# Fitting a nanobody to a bacterial PAS domain-containing protein

The surface this nanobody covers on its target, a bacterial PAS domain-containing protein, combines short helices, loops and a stretch of strand. Acidic and other polar side chains lie there beside exposed hydrophobic ones.

Target sequence: MLQQEVEVILMRQLASYLAMPIFVVDPSGNLLFYNEPAEALLGRPFDEAGEMPMAEWAIAFSPSDEEDRPLPPEALPLVNALRRRRPAHRTIRITGLDGISRRIETMAFPLVGQGGRLLGVAAIFWDLDSR

Starting nanobody: DVQLVESGGGLVQAGGSLRLSCAASGFTISDYIMYWGRQAPGKGREWVSGINPHTGRTAYASSVKGRFTISRDNAKNTLYLQMNNLKPEDTALYYCAKKEYGKRAQNYWGQGTQVTVSS

This is the structural model for those sequences.
Amino acid sequence: MLQQEVEVILMRQLASYLAMPIFVVDPSGNLLFYNEPAEALLGRPFDEAGEMPMAEWAIAFSPSDEEDRPLPPEALPLVNALRRRRPAHRTIRITGLDGISRRIETMAFPLVGQGGRLLGVAAIFWDLDSR
Amino acid sequence: DVQLVESGGGLVQAGGSLRLSCAASGFTISDYIMYWGRQAPGKGREWVSGINPHTGRTAYASSVKGRFTISRDNAKNTLYLQMNNLKPEDTALYYCAKKEYGKRAQNYWGQGTQVTVSS
Repeated sequence: MLQQEVEVILMRQLASYLAMPIFVVDPSGNLLFYNEPAEALLGRPFDEAGEMPMAEWAIAFSPSDEEDRPLPPEALPLVNALRRRRPAHRTIRITGLDGISRRIETMAFPLVGQGGRLLGVAAIFWDLDSR
Repeated sequence: DVQLVESGGGLVQAGGSLRLSCAASGFTISDYIMYWGRQAPGKGREWVSGINPHTGRTAYASSVKGRFTISRDNAKNTLYLQMNNLKPEDTALYYCAKKEYGKRAQNYWGQGTQVTVSS
């Protein structure tokens, strides 16, 4: 059975039009997609990286705090938003698939369907060093 | 020319420990994200643990966190999985994998080593 809801499909379509980097996960934290602006910060096009479980993208992008201390998944805005069903934000560092560490601001918010179902989380982020 | 050869599996009682090894040839393991995966009989492949080459960051599936430890010895070009406090649910064929990204990317994995945990 296809489990992608119309709200997630519409978010994917919206993300394809936006100039802001966007990263979307399902309720389990599995990466569903990221848009073209996100590819510059994550180091690979999404059609090359593909969908990933949370443990995999946490390794691949290796998020850390501003002092380069590793952040566990539960400290990430995206996972915080999943668990709390509320928006979250944080400045973090990530290492893209190109091996380049970047300082980003991340804002995550839950995607909620009809009846209050959690459908996933979208994260919007941007490079703080390119201002 | 890429080869991954797993070893160290076997039969072990619940609560026991095993250390798996993955000897790599044809590439340098410190250049790639490396993973351990497993496949229980009649089930699909399950991601177990990984290590990032640039940051040294490790991660684990929730089912094994706190019990398993991934490590590597770059001089021996070998990846390890220390498995402690084994449970019957850990019974599977364990394999290591080299992850690549890109249009010509191909995941490489070995033949695997069987781990059987008796109750």

Numbering is sequential along each chain and follows no antibody scheme. All structures and outcomes are computed rather than measured, with each effect judged by comparing predicted interfaces. Every variant changes the binder and is compared with the template, the best design so far.

## 1. G50->F

Binder G50, in CDR2, only grazes target I59. What happens with phenylalanine here?

Result: The change is predicted to be severely damaging, and no reliable binding pose emerges. There may be no room for a ring.

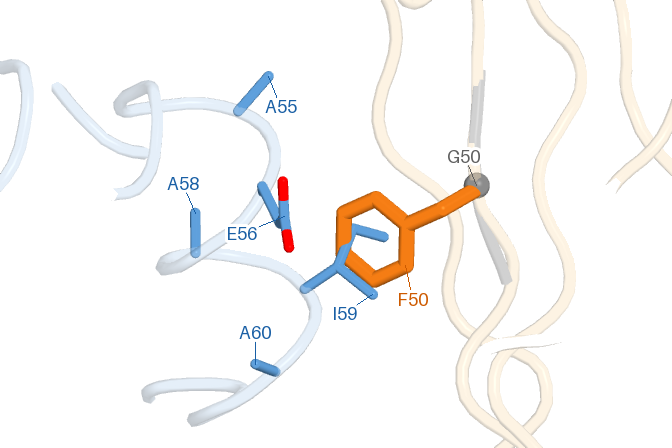
G50->F overlaid on the template's pose, with the old residue gray, the new one orange, and target residues including E56 and I59 blue. In every panel, a dashed line is a polar contact in that particular model; the text goes by what most predictions agree on, which may be fewer bonds.

## 2. N52->F/K103->H

In CDR2, N52 hydrogen-bonds to target S62 and the backbone of I59 and A60, while K103 in CDR3 brushes target E48. How do two rings fare instead?

Result: This variant is expected to be a far weaker binder, with no dependable pose. Losing the asparagine's bonds is a plausible cause, though neither change is isolated.

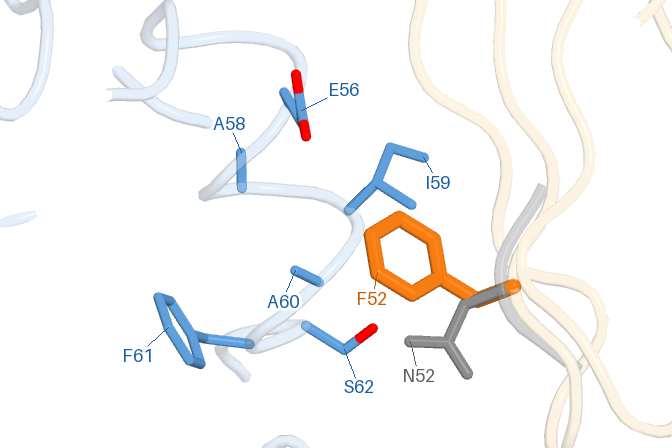
N52->F overlaid on the template's pose, near target I59, A60 and S62.

## 3. A59->M/Y101->F

Binder A59 in CDR2 rests against target I59. Y101 in CDR3 contacts target R44, A49, M52 and L97 and hydrogen-bonds to E56. What follows from lengthening one and removing the other's hydroxyl?

Result: The pair is predicted to be advantageous and enters the template. M59 reaches target A58, I59 and P73, while F101 keeps the ring's packing without the hydrogen bond. Broader hydrophobic contact may explain the gain, but neither change can claim it alone.

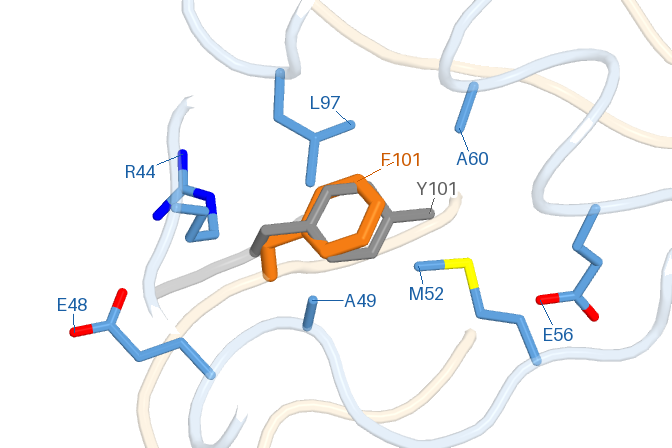
Y101->F among target R44, A49, M52, E56 and L97.

## 4. K99->R/F101->M

K99 in CDR3 forms a salt bridge with target E56, and F101 lies against target R44, A49, M52 and L97. How do arginine and methionine compare?

Result: A weaker binder is expected. R99 keeps the bridge and adds bonds to the target backbone at A49 and E51, but M101 retains only target L97. The lost ring packing probably outweighs those additions.

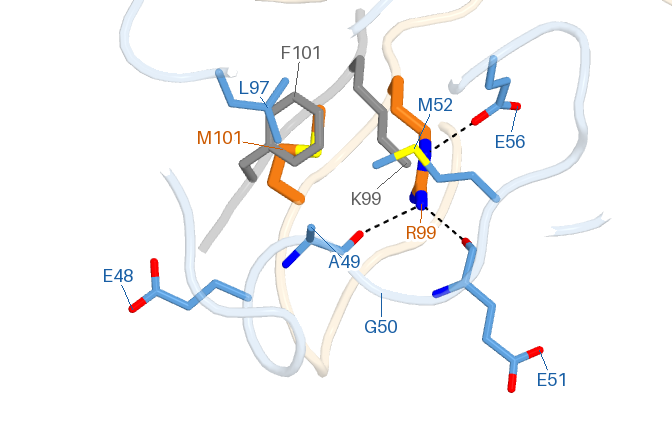
K99->R/F101->M with target A49, E51, E56 and L97.

## 5. R57->F

R57 in CDR2 touches target S62 and P70 and hydrogen-bonds to the backbone of P63 and L71. What does a nonpolar ring do here?

Result: The variant is expected to be a stronger binder and becomes the template. F57 lies against target I59, S62, P63 and P70; prolines often pair well with aromatic rings, which may offset the lost bonds. Elsewhere, binder M59 gains target A55, and binder H54 leaves target G99.

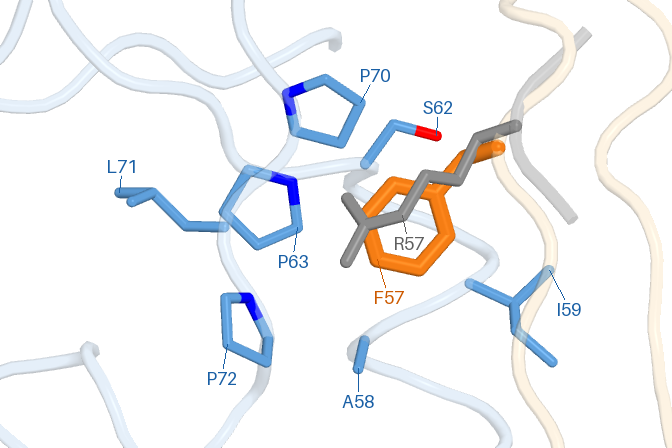
R57->F beside target I59, S62, P63 and P70.

## 6. M59->W

Binder M59 now spans target A55, A58, I59 and P73. How does tryptophan suit that patch?

Result: It is predicted to be damaging. W59 keeps only target A55 and I59, although binder framework residue W47 gains a hydrogen bond to target E56. Flexible methionine probably follows this surface better than a rigid ring.

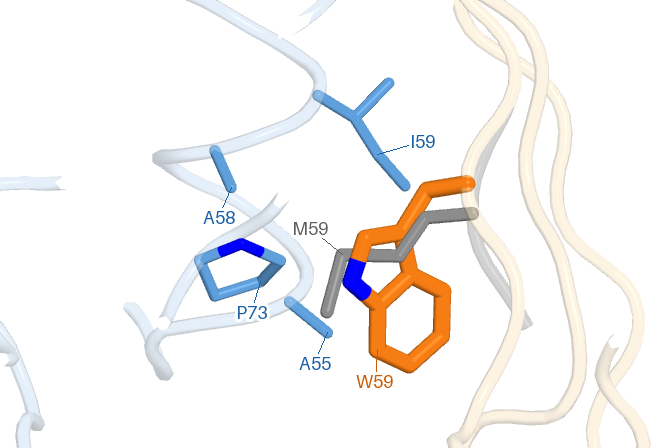
M59->W with target A55, A58, I59 and P73.

## 7. F101->H/N107->E

In this template, F101 contacts target R44, A49 and L97, and N107, also in CDR3, hydrogen-bonds to target E56. What if they become histidine and glutamate?

Result: Far weaker binding is expected, and the nanobody cannot be placed reliably. Glutamate may repel target E56, and histidine may be too polar for its patch; either could be responsible.

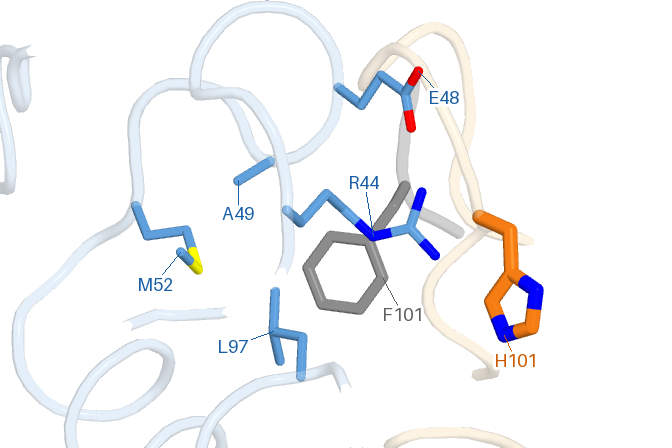
F101->H overlaid on the template's pose, near target R44, A49 and L97.

## 8. H54->N/F57->A

H54 in CDR2 currently has no consistent partner, while F57 covers target I59, S62, P63 and P70. What comes of shrinking both?

Result: The combination is predicted to be damaging. N54 meets target G99 and binder K99 adds packing against target E56, but A57 only skims target I59 and S62, and binder M59 loses target A55. Removing the ring seems the likelier cost.

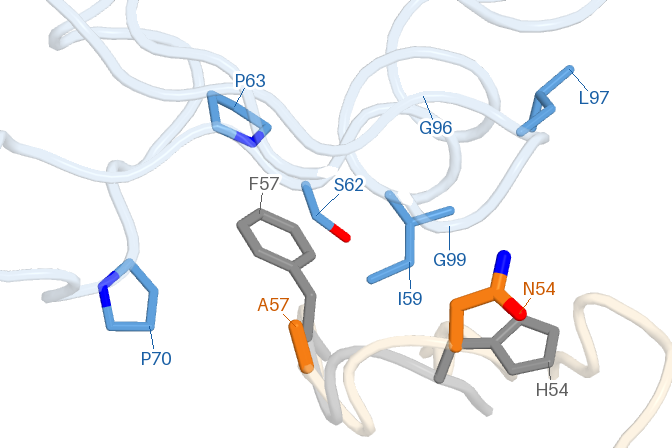
H54->N/F57->A with target I59, S62, P70 and G99.

## 9. F57->N/E100->N

F57 still covers target I59, S62, P63 and P70, whereas E100 in CDR3 makes no lasting contact. How does asparagine fare at both?

Result: A stronger binder is expected, and both changes join the template. N57 hydrogen-bonds to target S62 and touches P70, and binder H54 regains target G99. Binder Y35 and M59 lose packing against target E56 and A55, respectively, and binder N52 loses its bond to target S62.

These mixed contacts do not settle the cause. The new bond may help, as may removing a negative charge near an acidic surface.

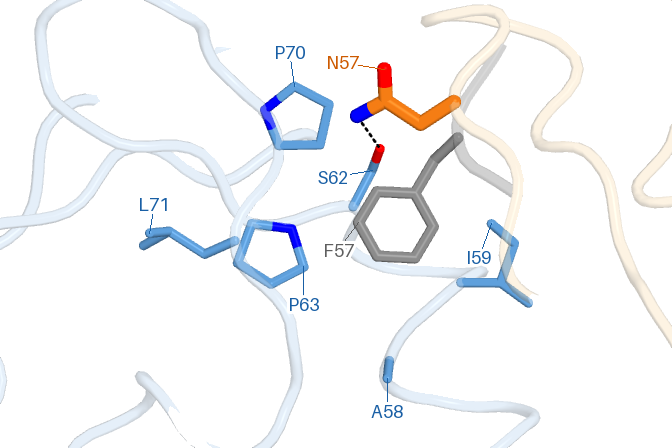
F57->N beside target I59, S62, P63 and P70.

## 10. Y35->P

Y35 in CDR1 now makes only glancing contact with target E56. What does proline do in its place?

Result: The change is predicted to be highly damaging, leaving no trustworthy pose. So little contact hardly explains this; proline, lacking a backbone NH, may disturb the nanobody's own strand.

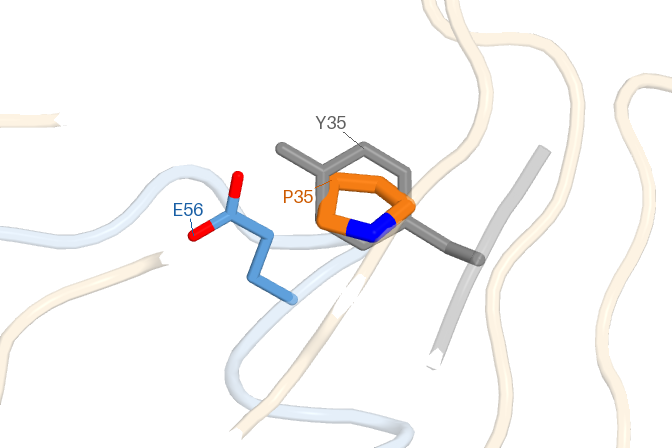
Y35->P near target E56.

## 11. N57->A/F101->Y

N57 bonds to target S62 and touches P70, while F101 meets target R44, A49, M52 and L97. What if the first is trimmed and the second regains its hydroxyl?

Result: This is expected to be a much weaker binder. A57 scarcely reaches target I59 and S62, and Y101 holds only target R44 and L97, though binder N107 gains a bond to target E56. Losses at both changed sites may contribute.

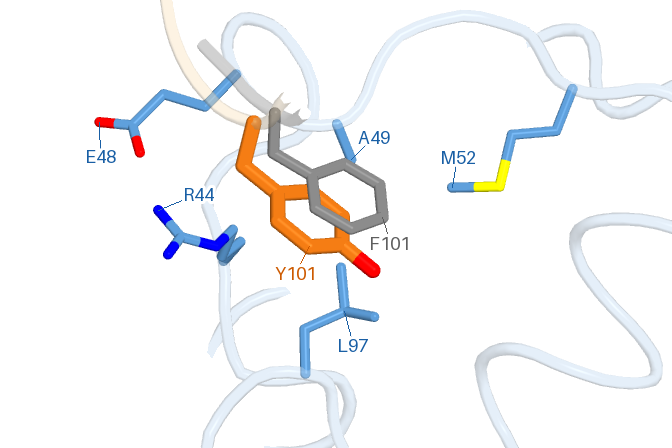
F101->Y among target R44, A49, M52 and L97.

## 12. N57->L

Leucine is close to asparagine in size but nonpolar. How does it compare with N57, which bonds to target S62 and rests on P70?

Result: The swap is predicted to be very damaging. L57 touches both residues without the hydrogen bond, while binder N52 regains its bond to target S62 but loses packing against I59. This suggests that the amide at 57 matters and that similar bulk cannot replace it.

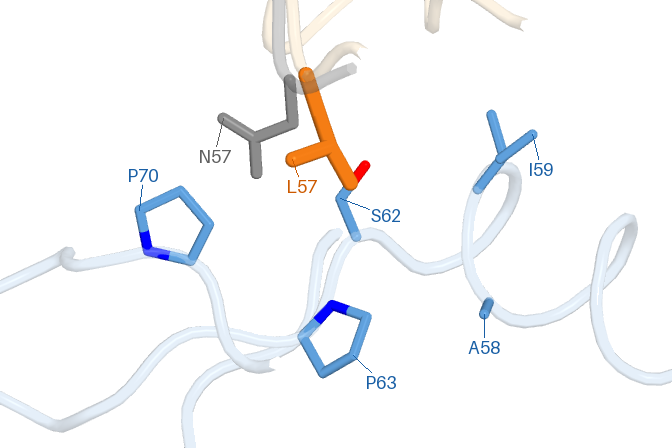
N57->L beside target I59, S62 and P70.

## 13. G102->H/K103->R

G102 in CDR3 shares a backbone-to-backbone hydrogen bond with target E48, and K103 leans on target D47. What do larger residues bring?

Result: Much weaker binding is expected. R103 adds a salt bridge to target D47, but H102 loses the backbone bond, and binder F101 loses target R44. Glycine may allow a loop shape that histidine cannot easily adopt.

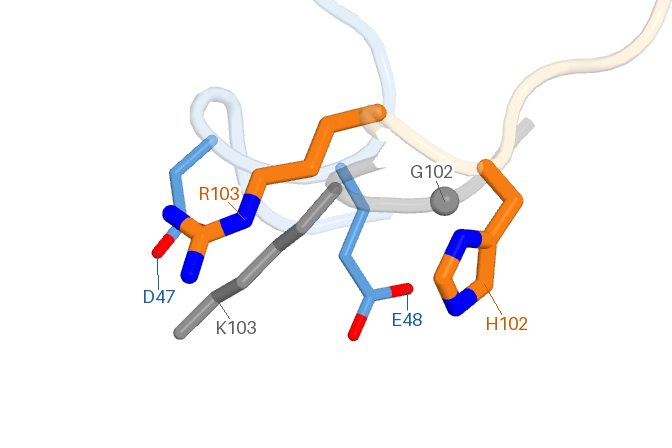
G102->H/K103->R with target D47 and E48.

## 14. H54->R

Binder H54 sits against target G99. What is the effect of a long, positive side chain?

Result: Arginine is predicted to be damaging. It still touches target G99, so the cost may be indirect. Binder N57 shifts its hydrogen bond from target S62 to the A58 backbone and leaves P70, and binder F101 loses target M52, although binder N52 bonds to target S62 again.

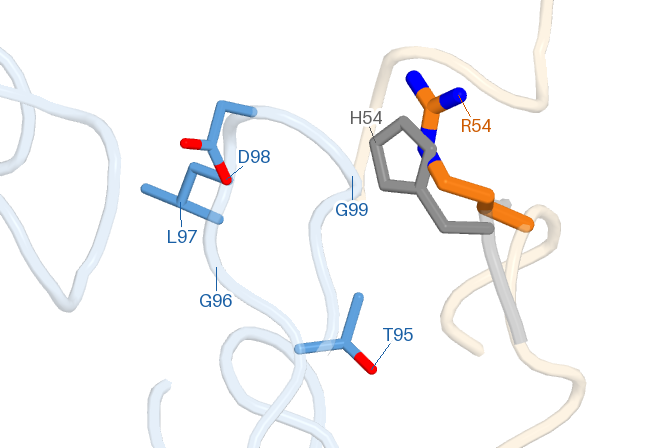
H54->R near target T95, D98 and G99.

## 15. N57->W

N57 offers a bond to target S62 and contact with P70. How does the largest aromatic side chain compare?

Result: The variant is expected to be a weaker binder. W57 spreads over target A58, I59, S62, P63 and P70, and binder N52 recovers its bond to target S62. Broad packing seems to replace the bond from position 57 only partly, though better than leucine does.

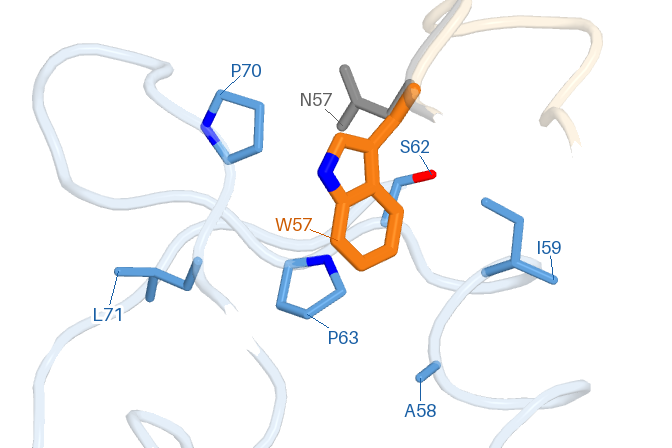
N57->W with target A58, I59, S62, P63 and P70.

## 16. N52->I/G102->H

Both positions hydrogen-bond to the target backbone, N52 at I59 and A60, and G102 at E48. What happens with isoleucine and histidine?

Result: Together they are predicted to be severely damaging, with no credible pose. Isoleucine's side chain cannot hydrogen-bond, and histidine may distort CDR3, but their shares are unknown.

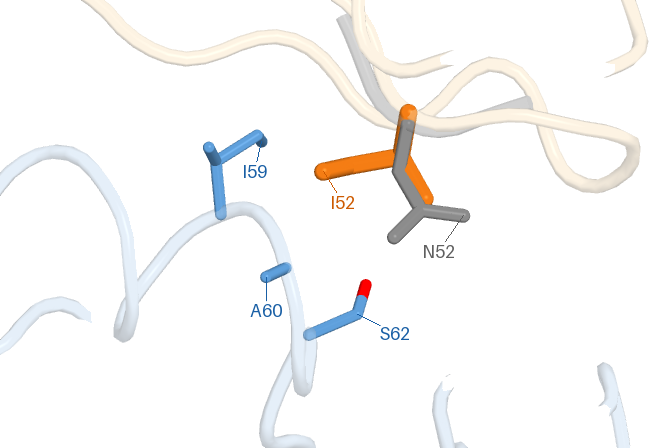
N52->I overlaid on the template's pose, near target I59, A60 and S62.

## 17. N52->F/H54->Y

N52 bonds to the target backbone and nestles against target I59 and S62, while H54 touches target G99. How does CDR2 respond to two large aromatics?

Result: A far weaker binder is expected, without a convincing pose. Every variant replacing N52 shares this fate, which suggests the asparagine matters, though it is never changed alone.

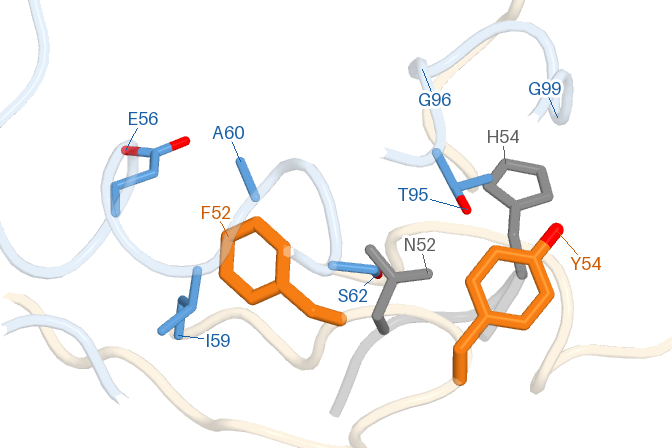
N52->F/H54->Y overlaid on the template's pose, near target I59, A60, S62 and G99.

## 18. F101->E/G102->K

F101 covers target R44, A49, M52 and L97, and G102 bonds to the backbone of target E48. What does a pair of charges do here?

Result: It is predicted to be highly damaging, and no reliable pose appears. Although target R44 and E48 offer opposite charges, losing both the ring and glycine's flexibility probably costs more.

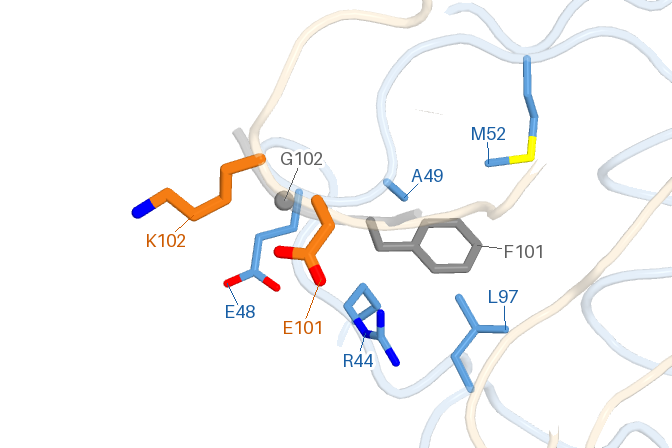
F101->E/G102->K overlaid on the template's pose, near target R44, E48, M52 and L97.

## What this target wants from a binder

The best design is variant 9, carrying R57->N/A59->M/E100->N/Y101->F relative to the start. It is expected to be a far stronger binder than the starting nanobody, and its interface is predicted with moderate confidence.

Final nanobody: DVQLVESGGGLVQAGGSLRLSCAASGFTISDYIMYWGRQAPGKGREWVSGINPHTGNTMYASSVKGRFTISRDNAKNTLYLQMNNLKPEDTALYYCAKKNFGKRAQNYWGQGTQVTVSS

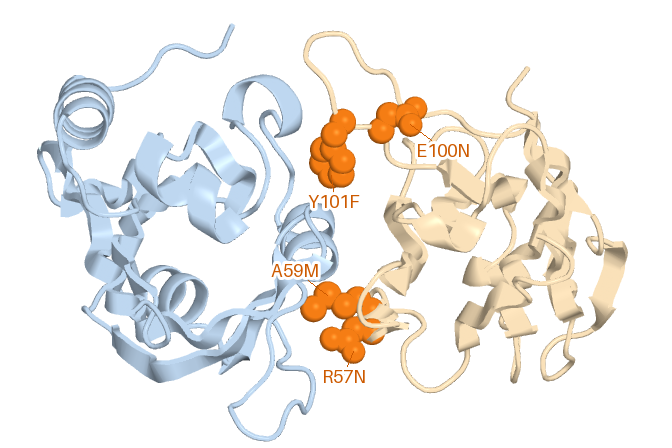
The whole final complex, with the target pale blue, the binder pale orange and side chains that differ from the start as orange spheres.

In CDR2, the predictions favor compact hydrogen-bonding residues: N52 against the target backbone at I59 and A60, and N57, alongside the unvaried T55, at target S62. Beside them, flexible M59 suits target A58, I59 and P73, and histidine is preferred to arginine at binder position 54.

In CDR3, they favor phenylalanine at 101 over target R44, A49, M52 and L97, glycine at 102 against target E48, and a retained salt bridge from K99 to target E56. A neutral residue at 100 may help, though much of this evidence comes from paired changes.

The predictions argue against proline at binder position 35, a ring at 50, hydrophobic replacements at 52, alanine or leucine at 57, and tryptophan at 57 or 59. They also disfavor variants with polar or charged residues at 101, larger ones at 102, or an acid facing target E56.